Target, a protein of the ribosomal L7Ae/L30e/S12e/Gadd45 family from Nitrososphaerota: MSKLLAKTLKDAVREKRLVTGARQVMNTAGDSSLVVLSDPNNVALSHKTSESAEKAKVPVMRYGGTSVALGKLCGLQFRVSALAIMGVDDSMVQSIIKENE

Starting binder, a nanobody of 120 residues: QVQLQESGGGLVQAGGSLRLSCAASGSPVSKLLMDWDRQAPGKQRELVATITEKGNIHYADSVKGRFTISRDNAKNTVYLQMNSLKPEDTAVYYCNAVDFDPSGTLVDYWGQGTQVTVSS

The predicted pose of the binder on its target:
Amino acid sequence: MSKLLAKTLKDAVREKRLVTGARQVMNTAGDSSLVVLSDPNNVALSHKTSESAEKAKVPVMRYGGTSVALGKLCGLQFRVSALAIMGVDDSMVQSIIKENE
Amino acid sequence: QVQLQESGGGLVQAGGSLRLSCAASGSPVSKLLMDWDRQAPGKQRELVATITEKGNIHYADSVKGRFTISRDNAKNTVYLQMNSLKPEDTAVYYCNAVDFDPSGTLVDYWGQGTQVTVSS
């Protein structure tokens, strides 16, 4: 897992710039800097979330770990299949995506 | 434990240059995500530059084109070359290292800071 993504998530949680859950991510896509998806096995939900982000011109990336692991990074007691990060500049978003390739 | 020691700050005229150094011990800098942050009086601390463990580099928009972060693995040191300095660059500059502990928890380490003052 990328240290850059993990640090960015920790900062976003602390500063209340993180939205979790596919429905909330879809509803806030236009205000988001980056959408992160973790669970390839929920294809229908992942696809709808990706489409919403694409319509809003927001980058989407896949987290290489499980939804349980992503939830743990956010300090949550439940799995996270989708999240949106706000307040990240475009060059940092590209760096996060590049580190996760 | 990772320990960080900044050096190279000082007073410089606008348009001048400085090079900051961050000497690390306790872990190779090549395993760490390394940041330079700065904090001006009365302002929030802001990210200036990052070099990741994979060697990818990011700069804040305010310093892009003027500052260069680099890493010397043999000396276990990260540098910030600051060119074309402006009075707005006046701040305490901090070195920060980010890692995972054995349990997978994110840990960060901070140096004491070094003052940079740019006179007009």

The site is mostly helical. The target's N-terminal helix presents Lys3, Lys7 and Lys10 alongside the nonpolar Leu4 and Ala6, and meets the nanobody's CDR1 and CDR3 loops. Its C-terminal helix, carrying Ser91, Met92, Ser95 and Glu99, faces CDR2. Numbering runs sequentially along each chain and follows no antibody scheme.

All structures and outcomes here come from computation, not measurement. Each variant is compared with the baseline, the best design so far, which is initially the starting nanobody. Replacements are always in the binder.

The first variant changes histidine 58 to phenylalanine in CDR2. The histidine hydrogen-bonds to the target's Ser91 and rests against Ser91 and Met92. Predicted binding is essentially unchanged, and the replacement is not kept. Phe58 gives up the hydrogen bond and lies against Leu4 and Met92, so the added nonpolar contact may just offset the polar loss.

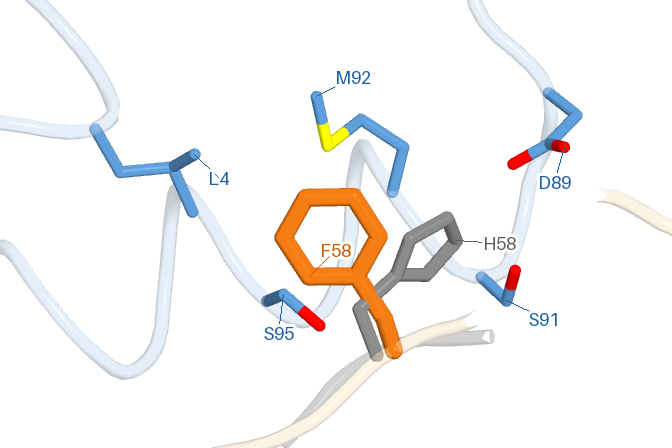
Histidine 58 to phenylalanine near the target's Leu4, Ser91 and Met92, with the old side chain gray, the new one orange and target residues blue. Only one of the repeated predictions is pictured each time, with dashes for its possible hydrogen bonds; the text goes by what most predictions agree on, which may be fewer bonds.

The next variant combines leucine 33 to serine, glutamate 53 to serine, isoleucine 57 to phenylalanine and aspartate 108 to glutamate. On the target, Leu33 covers Lys3 and Leu4, Glu53 leans on Lys3, Ile57 grazes Ser95 and Asp108 brushes Lys10. This is expected to be a much weaker binder. It cannot be placed reliably on the target, so its contacts are unknown. Losing the leucine's nonpolar surface is one plausible cause, though no replacement is isolated.

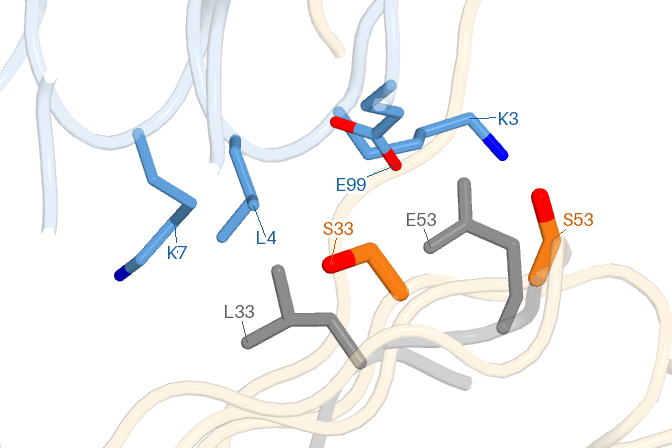
Leucine 33 to serine and glutamate 53 to serine, with the target's Lys3, Leu4, Lys7 and Glu99.

Asparagine 56 to glutamine lengthens a CDR2 side chain that touches and hydrogen-bonds to the target's Lys98 and Glu99. Expected affinity stays about level, and so the baseline stands. Gln56 still touches both residues but bonds to neither, which suggests that these hydrogen bonds add little, as is common where water competes for them.

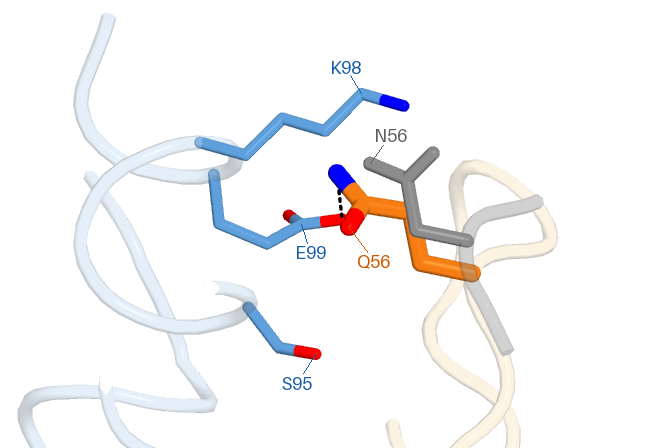
Asparagine 56 to glutamine beside the target's Ser95, Lys98 and Glu99.

Another variant reworks CDR2 with glutamate 53 to aspartate, lysine 54 to serine, isoleucine 57 to threonine and histidine 58 to phenylalanine. The old residues meet the target at Lys3, Glu99, Ser95 (faintly) and Ser91 with Met92, respectively, and Lys54 hydrogen-bonds to the Glu99 backbone. The set is predicted to diminish binding, and no dependable arrangement of the complex emerges. Phe58 was tolerated alone, so suspicion falls on the other replacements or the combination.

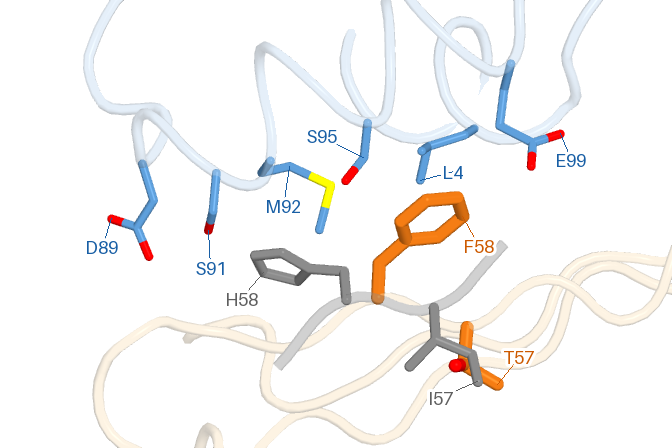
Histidine 58 to phenylalanine and isoleucine 57 to threonine, with the target's Leu4, Ser91, Met92 and Ser95.

In CDR3, valine 98 to tyrosine enlarges a side chain that sits against the target's Lys7. This replacement is expected to enhance affinity greatly, and the variant becomes the baseline. Tyr98 also lies against Lys7, while the binder's Leu106 trades its packing against Lys10 for a hydrogen bond from its own backbone to that residue. An aromatic ring can cover more of a lysine's long hydrocarbon stem than valine can, which may help, although the contacts alone do not explain so large a gain.

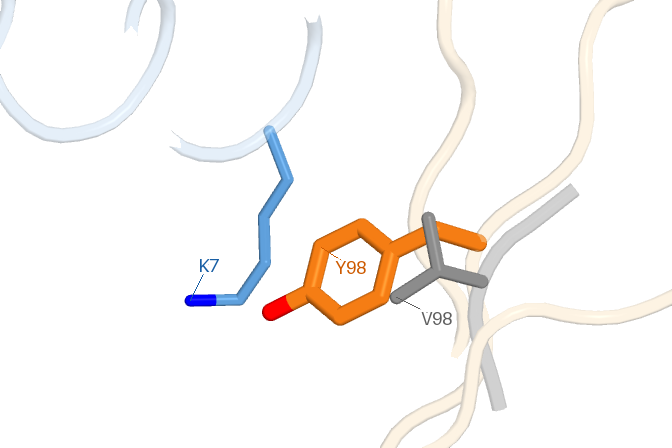
Valine 98 to tyrosine next to the target's Lys7.

On this new baseline come glutamate 53 to glutamine, tyrosine 98 to leucine, serine 103 to tyrosine and leucine 106 to methionine. Glu53 touches the target's Lys3 and bonds to its backbone, Tyr98 covers Lys7, and the backbone of Ser103 bonds to Lys72. Leu106 contacts Ala6, Lys7 and Lys10. Predicted binding is far weaker, and the binder's position becomes uncertain. Removing the ring at 98 is a natural suspect, but the other replacements may contribute.

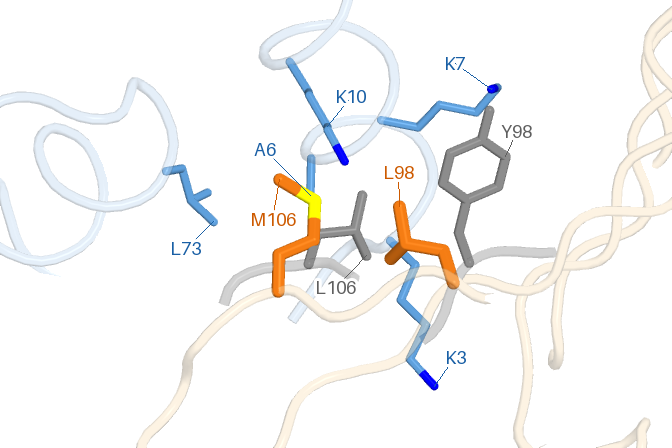
Leucine 106 to methionine and tyrosine 98 to leucine, with the target's Lys3, Ala6, Lys7 and Lys10.

The following variant carries leucine 33 to asparagine, glutamate 53 to aspartate, lysine 54 to glutamine and asparagine 56 to serine. Leu33 spans the target's Lys3, Leu4 and Lys7, Glu53 meets Lys3, and Lys54 and Asn56 both hydrogen-bond to Glu99. Together they are expected to reduce affinity sharply, and the modelled complex is too uncertain to interpret. Both variants with a polar residue at 33 fare badly, hinting at a need for nonpolar surface there, though each has other changes.

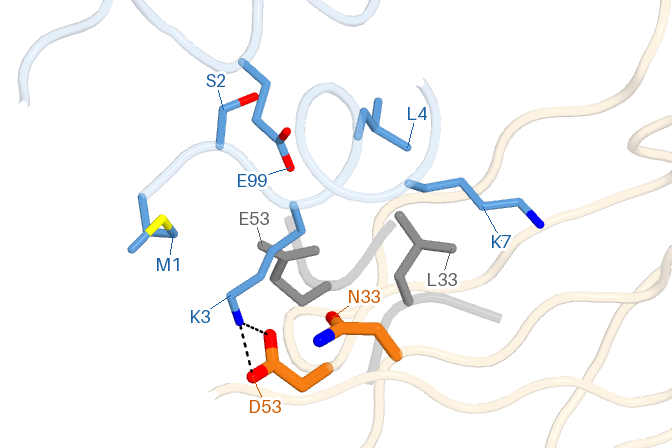
Glutamate 53 to aspartate and leucine 33 to asparagine, with the target's Lys3, Leu4, Lys7 and Glu99.

Lysine 54 to arginine alters a residue that rests on the target's Glu99 and hydrogen-bonds to its backbone. It makes no clear difference to predicted binding and is not adopted. Arg54 keeps the same contacts, so either long, positive side chain seems to suit this acidic neighbor.

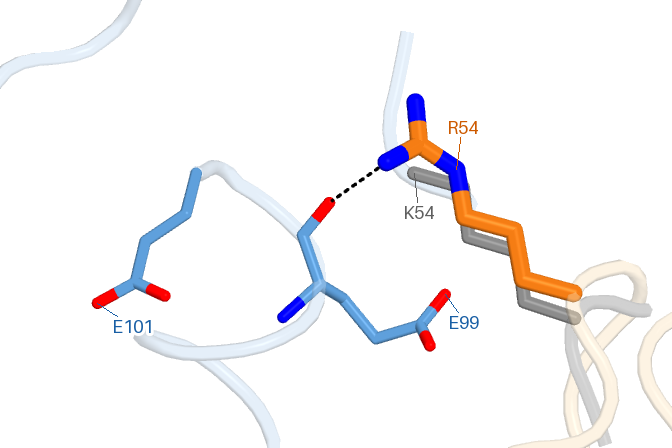
Lysine 54 to arginine beside the target's Glu99 and Glu101.

Next are lysine 31 to arginine, threonine 52 to aspartate, tyrosine 98 to tryptophan and aspartate 108 to tyrosine. The backbone of Lys31 bonds to the target's Lys3, Thr52 touches Leu4 and bonds to Glu99, Tyr98 covers Lys7, and Asp108 forms a salt bridge with Lys10. The result is expected to be a far weaker binder.

Arg31 and Trp98 preserve the old contacts, but Tyr108 loses steady contact with the target. Asp52 puts a negative charge near Glu99, and the binder's Lys54 and Asn56 each loosen their hold on that glutamate. Repulsion and the lost salt bridge are likely causes, though their shares cannot be separated.

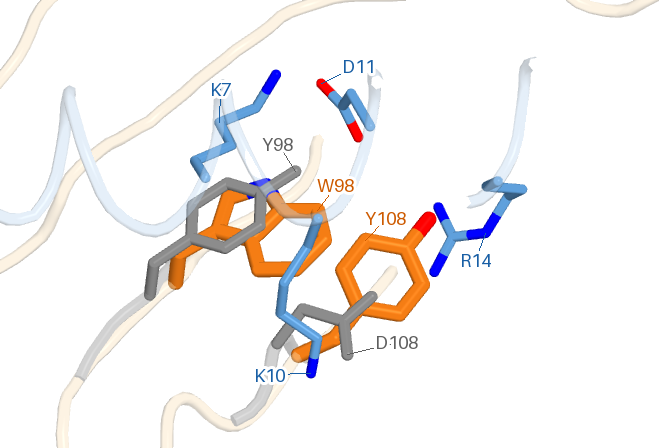
Tyrosine 98 to tryptophan and aspartate 108 to tyrosine, with the target's Lys7, Lys10, Asp11 and Arg14.

Threonine 52 to tyrosine is paired with threonine 105 to glutamine. Thr52 sits between the target's Leu4 and Glu99, whereas Thr105 only skims Lys72. The pair is predicted to diminish binding severely, leaving no trustworthy placement. A bulky ring may not fit at 52, but a role for Gln105 cannot be excluded.

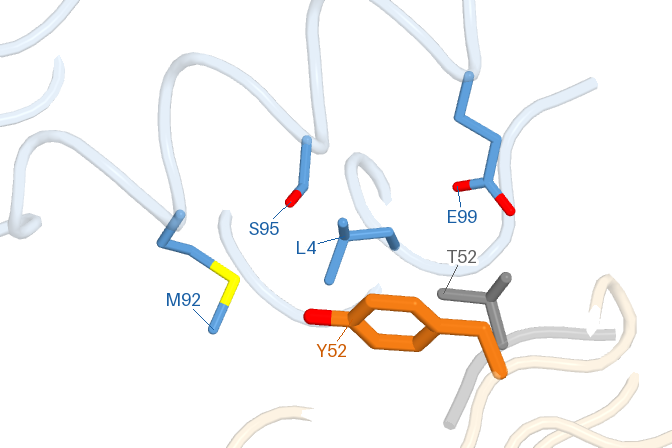
Threonine 52 to tyrosine among the target's Leu4, Met92, Ser95 and Glu99.

Glutamate 53 to aspartate now appears alone. The glutamate touches the target's Lys3, bonds to its backbone and lies near the like-charged Glu99. Predicted binding hardly moves, so the baseline is retained. Asp53 exchanges the backbone bond for a salt bridge with Lys3 and remains near Glu99, apparently an even trade. It is therefore unlikely to explain, by itself, the losses in earlier combinations.

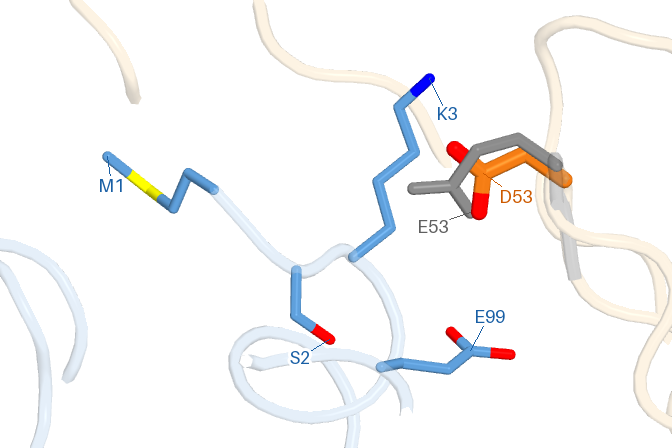
Glutamate 53 to aspartate, with the target's Met1, Ser2, Lys3 and Glu99.

Serine 103 to asparagine changes a CDR3 residue whose backbone hydrogen-bonds to the target's Lys72. The variant is expected to bind about as well as the baseline and is set aside. Asn103 makes the same bond, as one might anticipate for a contact that does not use the side chain.

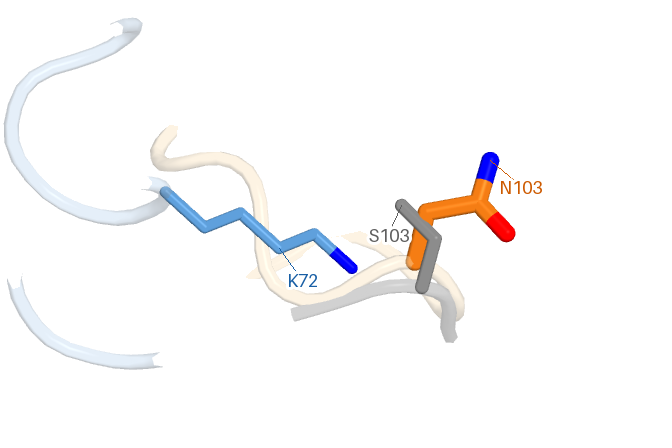
Serine 103 to asparagine near the target's Lys72.

Lysine 54 to aspartate comes with isoleucine 57 to valine. Lys54 lies against the target's Glu99 and bonds to its backbone, while Ile57 has only a glancing contact with Ser95. Predicted binding is weaker. Neither new residue touches the target steadily, and the binder's Thr52 and Asn56 lose packing against Leu4 and Glu99, respectively, although Glu53 gains a salt bridge with Lys3. Reversing the charge beside Glu99 seems the likelier cause, but it is not tested alone.

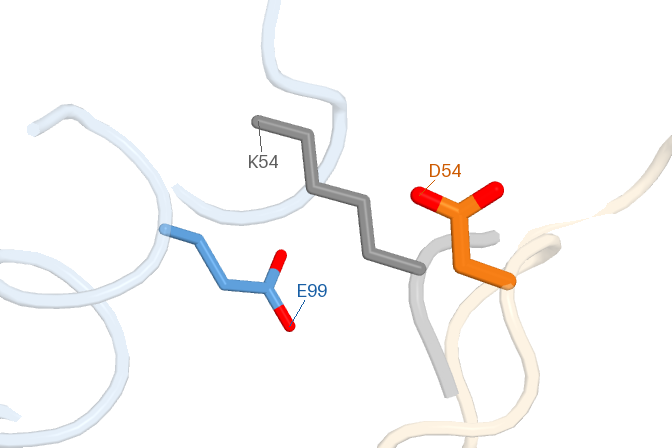
Lysine 54 to aspartate beside the target's Glu99.

Another variant joins histidine 58 to phenylalanine with leucine 106 to methionine. His58 here bonds to the target's Asp89 and Ser91 and touches Met92. Leu106 rests on Ala6 and Lys7, with its backbone bonded to Lys10. The pair is predicted to boost binding, and both replacements enter the baseline.

Phe58 nestles among Leu4, Ser91, Met92 and Ser95, and Met106 lies along Lys3, Ala6 and Lys10. The binder's Tyr98 gains contact with Lys10 and a hydrogen bond to Asp11, while Thr52 lets go of Glu99. Broader nonpolar packing may explain the gain. Phe58 alone was neutral, but on a different baseline, so neither replacement can take sole credit.

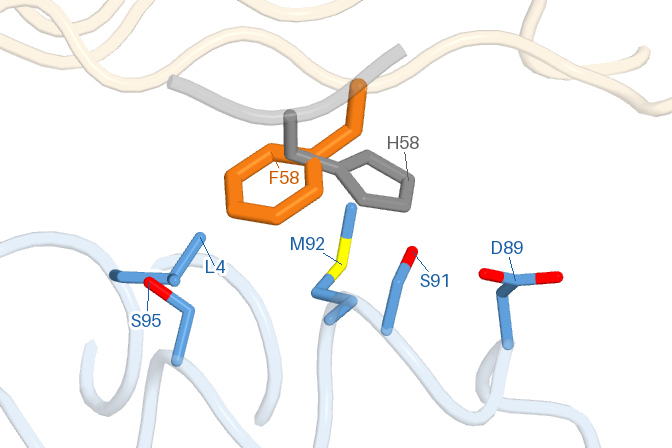
Histidine 58 to phenylalanine, with the target's Leu4, Asp89, Ser91, Met92 and Ser95.

Then come leucine 33 to isoleucine, methionine 34 to isoleucine, glutamate 53 to aspartate and lysine 54 to arginine. Leu33 covers the target's Lys3, Leu4 and Lys7, and Met34 has no steady contact. Glu53 bonds to the Lys3 backbone, and Lys54 by now only brushes Ser2 and Glu99. This variant is expected to be a stronger binder and takes over as the baseline.

Ile33 keeps the leucine's contacts, Ile34 stays clear of the target, and Asp53 touches Lys3 without the hydrogen bond. Arg54 forms a salt bridge with Glu99, the most visible gain. Yet Arg54 and Asp53 were each neutral earlier, so the benefit may depend on the altered surroundings or on the isoleucines.

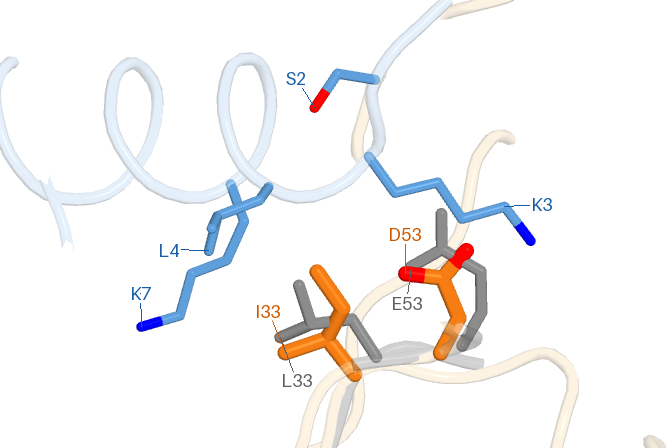
Leucine 33 to isoleucine and glutamate 53 to aspartate, with the target's Ser2, Lys3, Leu4 and Lys7.

Threonine 50 to isoleucine replaces a CDR2 residue in marginal contact with the target's Lys7 and Met92. It is expected to reduce affinity and is dropped. Ile50 settles against Met92, and the binder's Asn56 gains a hydrogen bond to Ser95. These added contacts do not account for the loss.

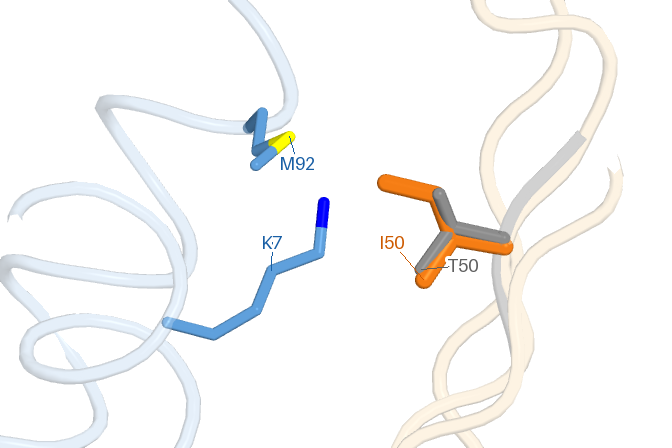
Threonine 50 to isoleucine, with the target's Lys7 and Met92.

The best design overall therefore carries Ile33, Ile34, Asp53, Arg54, Phe58, Tyr98 and Met106. Its predicted binding is far stronger than the starting nanobody's, and its interface is modelled with confidence.

Final sequence: QVQLQESGGGLVQAGGSLRLSCAASGSPVSKLIIDWDRQAPGKQRELVATITDRGNIFYADSVKGRFTISRDNAKNTVYLQMNSLKPEDTAVYYCNAYDFDPSGTMVDYWGQGTQVTVSS

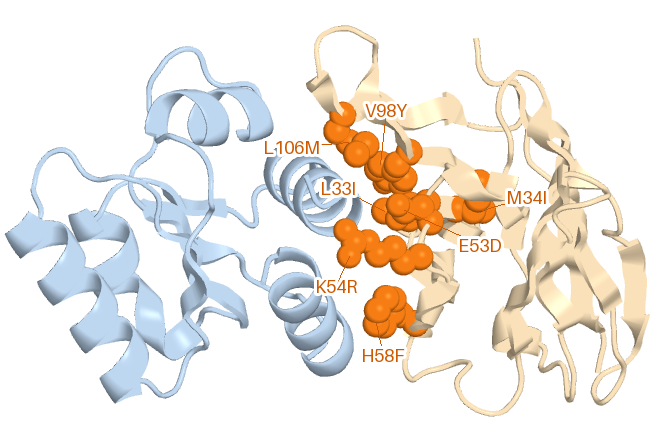
The whole final complex, with the target pale blue, the binder pale orange and side chains that differ from the start as orange spheres.

The predictions favor a binder that covers the lysine stems of the target's N-terminal helix with nonpolar or aromatic side chains and meets its charges with opposite ones. The clearest preference is for tyrosine at binder position 98, which in the final model lies against Lys7 and Lys10 and hydrogen-bonds to Asp11 and Arg14. Around it, an aliphatic residue at 33, Phe100 and Met106 cover the surface from Met1 to Lys10. The binder's Asp35, Asp99 and Asp108 pair with Lys7, Lys3 and Arg14, respectively, although none is tested alone.

In CDR2, the predictions favor phenylalanine at 58 against the target's Leu4 and Met92, when accompanied by Met106, and a long, positive side chain at 54 facing Glu99. Positions 53, 56 and 103 tolerate conservative replacements. They argue against isoleucine at 50 and, less firmly because the evidence comes from combinations, against polar residues at 33, a bulky ring at 52, acidic residues at 52 or 54, and giving up Tyr98 or the acid at 108.